# Side-chain substitutions in a nanobody against ribosome modulation factor

The target is ribosome modulation factor, with the sequence: MPRQNGLGWDLESLSRAYRQGYAAGYIGMARDRCPYRGDVVVSAWEAGWEDGAITLAEAHKVERVRIA

The starting binder is a nanobody (VHH), numbered sequentially along its chain: QVQLVESGGGLVQAGGSLRLSCAASGSSFSTIVSGWYRQAPGKERELVAAILKTGKIDYADSVKGRFTISRDNAKNTVYLQMNSLKPEDTAVYYCNFELPLDIGGRVGFSSYWGKGTPVTVSS

All structures and rankings here are computed predictions, and none has been checked by experiment.

## CDR2 and its surroundings

The first design puts glutamine in place of Lys56, in the binder's CDR2, and ranks lower than the starting design. Lys56 lies against the target's Asp39 and Ser43 and forms a salt bridge with Asp39. The glutamine variant cannot be placed reliably on the target, but a neutral amide cannot form that bridge, so the lost charge is a likely cause. The starting design remains the running best.

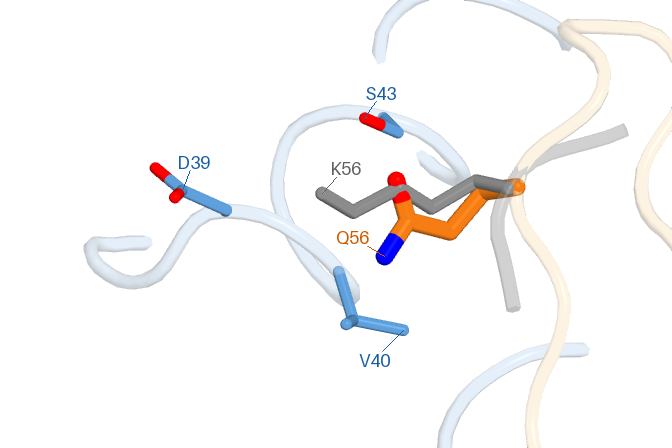
Glutamine (orange) in place of the binder's Lys56 (gray), with the target's Asp39, Val40 and Ser43 in blue. Each close-up shows one of several predicted models, with close polar atoms joined by dashes; the text goes by what most predictions agree on, which may be fewer bonds.

Phenylalanine in place of Tyr59, also in CDR2, leaves the ranking about where it was. The tyrosine has no consistent contact with the target, and the phenylalanine only grazes the target's Leu7. Removing a hydroxyl at the fringe of the interface seems to matter little, and Tyr59 stays.

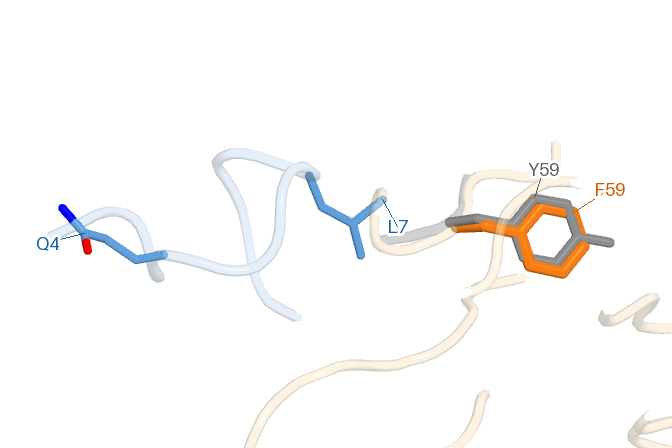
Phenylalanine in place of Tyr59, shown with the target's Gln4 and Leu7.

Isoleucine in place of Asp58 is disfavored by the calculation. This CDR2 aspartate rests against the target's Val40, which might seem a natural partner for a hydrophobic side chain. The variant's position on the target is uncertain, however, and the contacts do not explain the drop. Asp58 is retained.

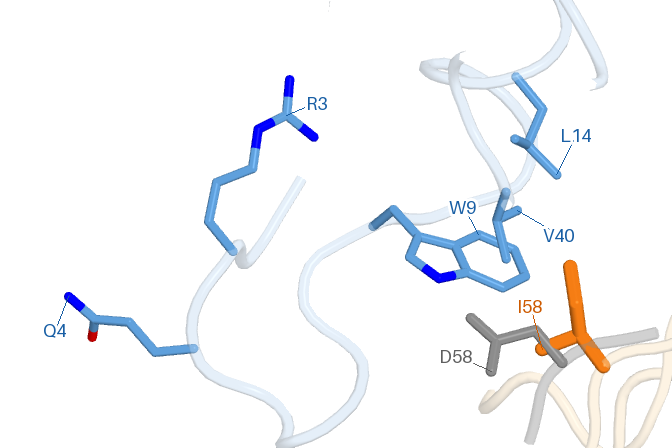
Isoleucine in place of Asp58, with target residues including Trp9, Leu14 and Val40.

## Around the target's Leu11

With alanine in place of Ser34, in CDR1, the design ranks about level with the running best. The serine only brushes the target's Leu11, and the alanine variant yields no dependable model of the complex. The hydroxyl appears to contribute little, and the substitution is not carried forward.

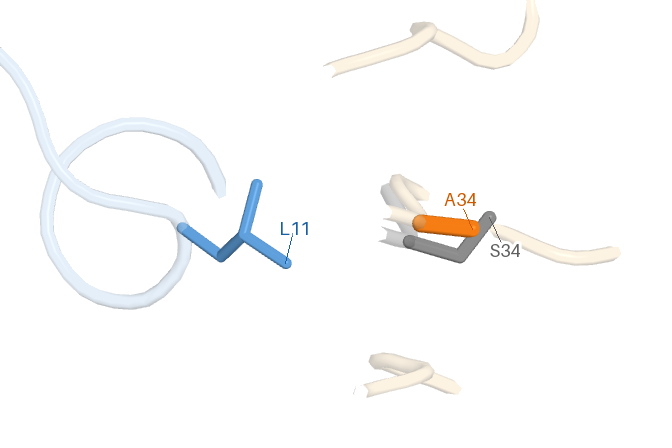
Alanine in place of Ser34, shown with the target's Leu11.

Aspartate in place of Asn96, at the base of CDR3, makes no appreciable difference to the ranking. Both side chains sit against the target's Leu11. They are nearly identical in size and shape, which may be why the contact survives the added negative charge. The running best keeps Asn96.

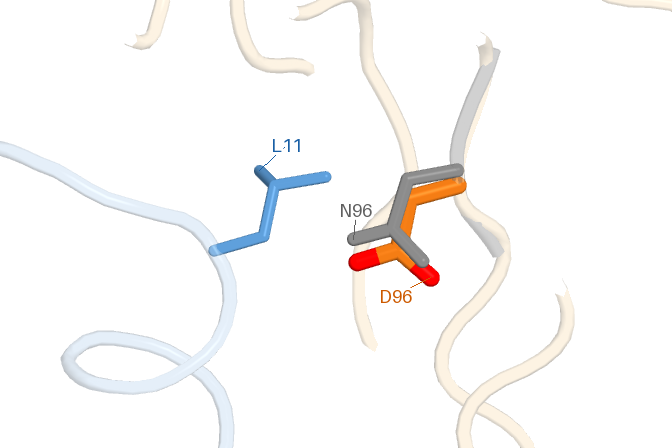
Aspartate in place of Asn96, shown with the target's Leu11.

The next design has leucine in place of Asn96, and it ranks lower. Pairing a leucine with the target's Leu11 looks reasonable chemically, but the prediction settles on no clear arrangement for this variant. Leucine is somewhat bulkier than asparagine or aspartate and has no polar group, so the site may prefer a compact, polar residue. The substitution is dropped.

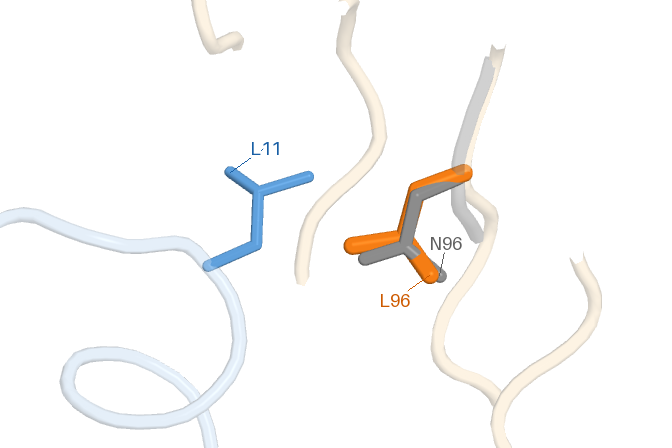
Leucine in place of Asn96, overlaid on the earlier design's pose, with the target's Leu11.

## CDR2 and the target's Ser43 and Ala44

Arginine in place of Leu52 is disfavored by the calculation. The binder's leucine lies against Ser43 and Ala44, two small residues on a target helix that let a nonpolar side chain come close. The arginine's contacts cannot be assigned with confidence, but a long, charged residue plausibly fits that surface poorly. Leu52 stays.

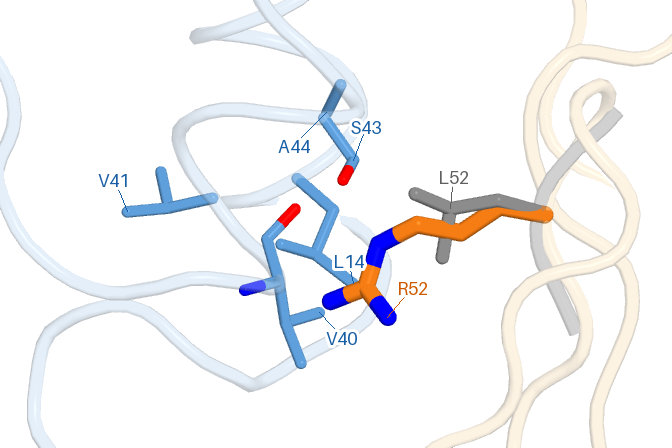
Arginine in place of Leu52, overlaid on the earlier design's pose, with target residues including Val40, Ser43 and Ala44.

## The helix bearing the target's Leu11 and Ser15

Glutamine in place of Glu98, in CDR3, ranks higher and becomes the running best. Both residues pack against the target's Leu11 and Ser15, so the contacts alone do not explain the gain. The substitution keeps the shape and removes a negative charge. One possible reading is that a neutral amide is easier to bury beside Leu11, and avoids repulsion from the target's nearby Glu12. Gln98 is carried forward.

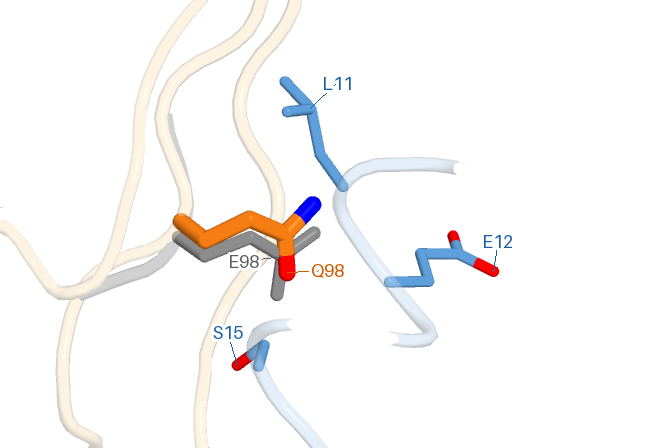
Glutamine in place of Glu98, with the target's Leu11, Glu12 and Ser15.

On that background, serine in place of Gly35, in CDR1, ranks lower. The glycine makes only glancing contact with the target's Leu11, and the serine variant has no trustworthy placement. Because glycine has no side chain, it may leave room that even a serine would crowd. Gly35 is kept.

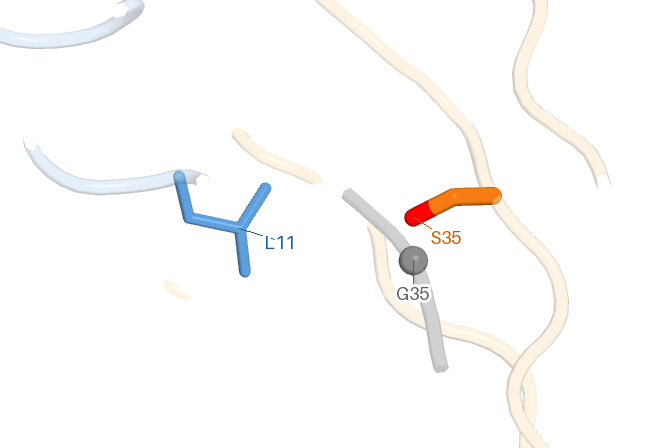
Serine in place of Gly35, shown with the target's Leu11.

## CDR2 and the target's Asp39

With asparagine in place of Lys56, the design ranks far lower. In the running best the lysine forms its salt bridge with the target's Asp39, whereas the variant's contacts are unresolved. Asparagine, like the glutamine tried earlier, is neutral and shorter than lysine. The two results suggest that this position needs positive charge, reach or both, and Lys56 remains.

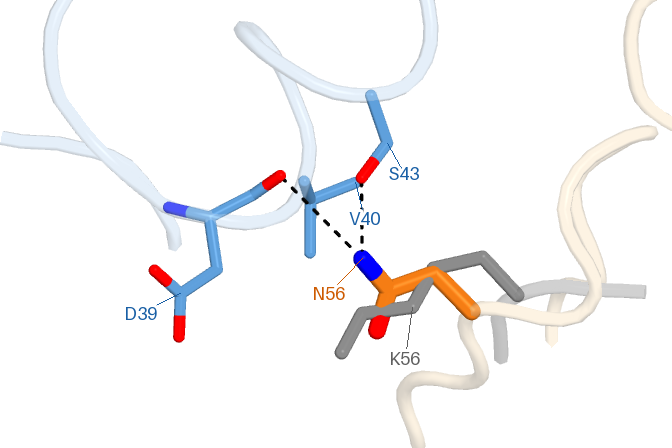
Asparagine in place of Lys56, with the target's Asp39, Val40 and Ser43.

## Along the target helix from Leu11 to Arg19

Histidine in place of Asn96 is strongly disfavored by the calculation. The asparagine sits against the target's Leu11, and no reliable model shows what the histidine does there. With aspartate tolerated and both leucine and histidine ranking lower, limited space is a reasonable inference, and a rigid ring may be especially hard to accommodate. Asn96 stays.

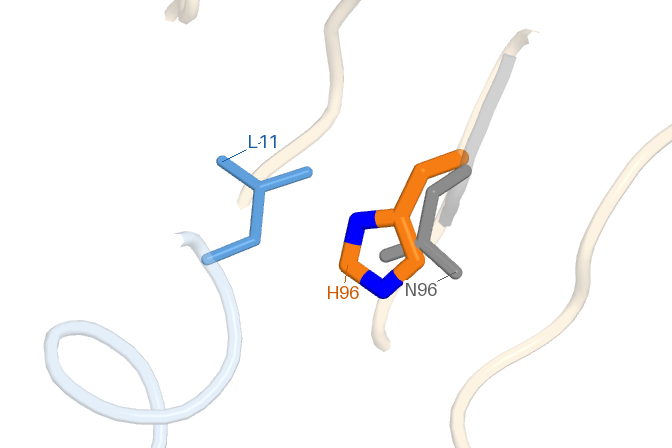
Histidine in place of Asn96, overlaid on the earlier design's pose, with the target's Leu11.

A design with methionine in place of Ile32, in CDR1, ranks lower than the running best. Ile32 nestles against the target's Ser15 and Tyr18, while the methionine variant cannot be positioned with any certainty. Both residues are hydrophobic, so the difference may lie in shape, with the branched isoleucine suiting this surface better than a longer, more flexible chain. Ile32 is retained.

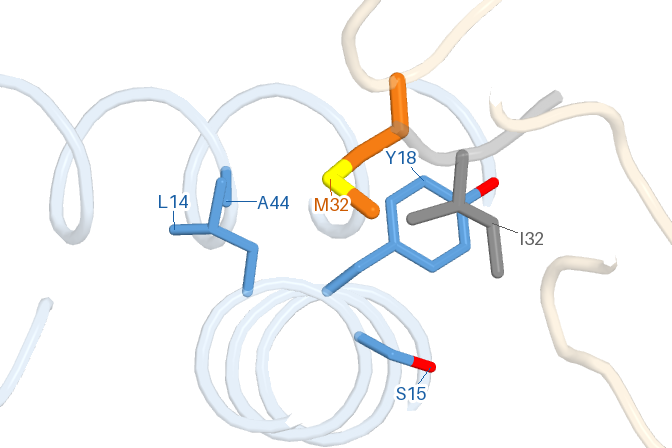
Methionine in place of Ile32, with the target's Leu14, Ser15, Tyr18 and Ala44.

Tyrosine in place of Phe109, in CDR3, is favored by the calculation. The phenylalanine contacts the target's Ser15 and Arg19, while the tyrosine lies against its Glu12, Ser15 and Arg16. The binder's Val107 also gains contacts with the target's Tyr18 and Arg19. A ring with a hydroxyl may suit this polar stretch of helix, though the benefit could also come from the loop settling differently. Tyr109 joins Gln98 in the running best.

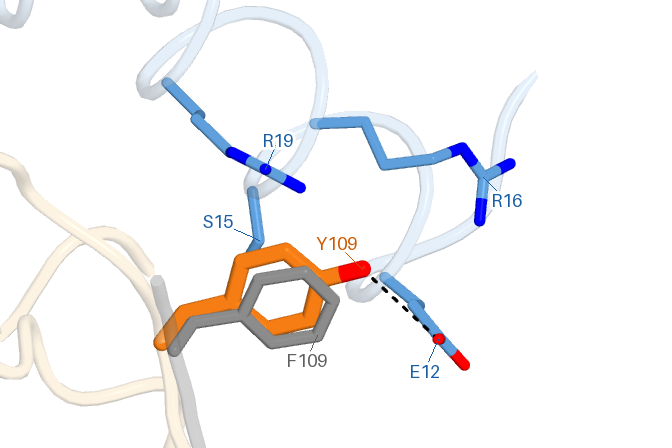
Tyrosine in place of Phe109, with the target's Glu12, Ser15, Arg16 and Arg19.

## The target helix from Asp39 to Ala44

Arginine in place of Lys56 leaves the ranking essentially unchanged. Each side chain lies along the target's Asp39, Val40 and Ser43 and forms a salt bridge with Asp39. Set beside the two neutral amides, this supports the idea that a long, positively charged residue is what counts here. The running best keeps its lysine.

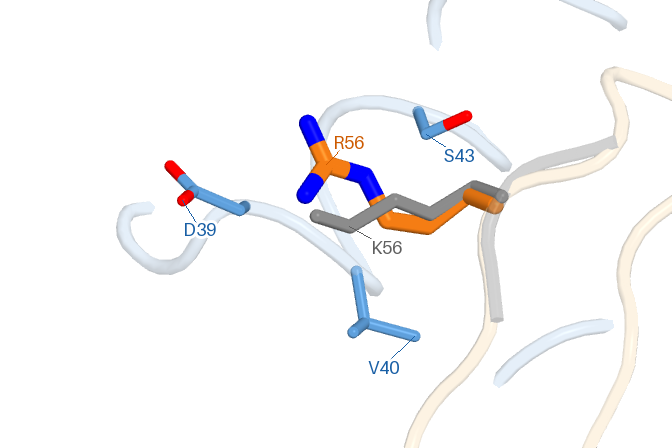
Arginine in place of Lys56, with the target's Asp39, Val40 and Ser43.

With histidine in place of Leu52, the design ranks far lower. In the running best the leucine covers the target's Val40, Ser43 and Ala44, and the histidine variant gives no clear picture of the complex. Arginine and histidine are both more polar than leucine and differently shaped, so this largely nonpolar patch seems to prefer an aliphatic partner. Leu52 is kept.

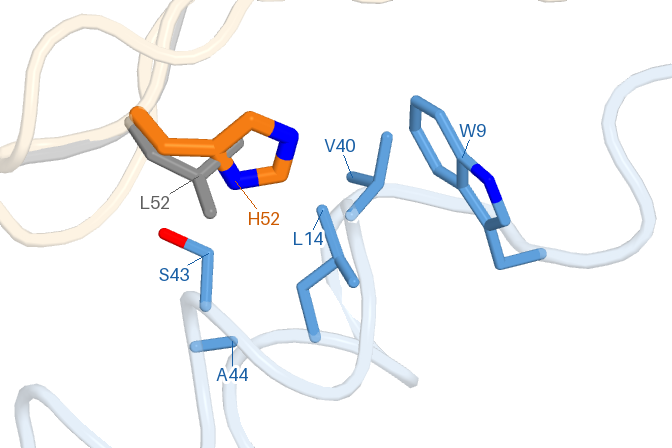
Histidine in place of Leu52, overlaid on the earlier design's pose, with target residues including Val40, Ser43 and Ala44.

## The CDR3 loop

Arginine in place of Pro100 ranks higher and becomes the running best. The proline has no consistent contact with the target. The arginine packs against the target's Tyr18 and Tyr22, hydrogen-bonds to Tyr18 and forms a salt bridge with Asp51. Its flat, charged guanidinium group suits both aromatic rings and a carboxylate, which probably explains the gain, although removing proline may also free the backbone.

Other contacts in the loop shift as well. The binder's Val107 gives up the target's Tyr18 and Arg19, while the binder's Tyr109 picks up both and leaves the target's Ser15.

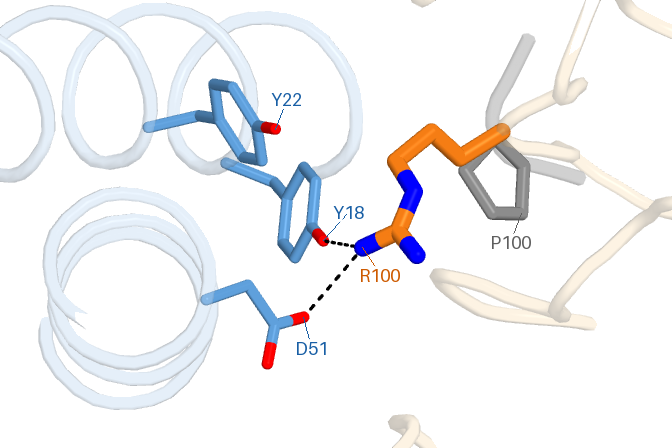
Arginine in place of Pro100, with the target's Tyr18, Tyr22 and Asp51.

## The interface as a whole

The best design overall combines Gln98, Arg100 and Tyr109, all in CDR3. It ranks far higher than the starting design, and its interface is predicted with moderate confidence.

Its sequence is: QVQLVESGGGLVQAGGSLRLSCAASGSSFSTIVSGWYRQAPGKERELVAAILKTGKIDYADSVKGRFTISRDNAKNTVYLQMNSLKPEDTAVYYCNFQLRLDIGGRVGYSSYWGKGTPVTVSS

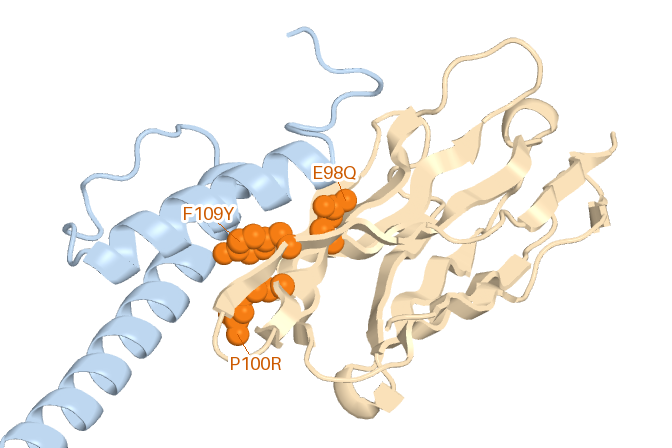
The whole final complex, with the target in pale blue, the binder in pale orange and the side chains that differ from the start as orange spheres.

The predictions favor a binder that encloses the target's Leu11 without crowding it. The binder's Val33, Tyr37, Leu47, Asn96 and Gln98 all contact this residue, and Tyr37 hydrogen-bonds to its backbone, though the first three are not varied here. Neutral glutamine is preferred to glutamate at binder position 98, glycine to serine at 35, and a compact asparagine or aspartate to leucine or histidine at 96.

Against the target's Asp39 to Ala44, the calculation favors lysine or arginine at binder position 56, leucine at 52, and aspartate over isoleucine at 58. Around the target's Tyr18, Arg19 and Tyr22, it favors isoleucine at binder position 32, tyrosine at 109 and arginine at 100, which joins the binder's Lys53 in pairing with the target's Asp51.

The substitutions to avoid, by these predictions, are those that neutralize binder position 56, put a large polar residue at 52, trade the branched side chain at 32 for methionine, or add bulk at 35 or 96.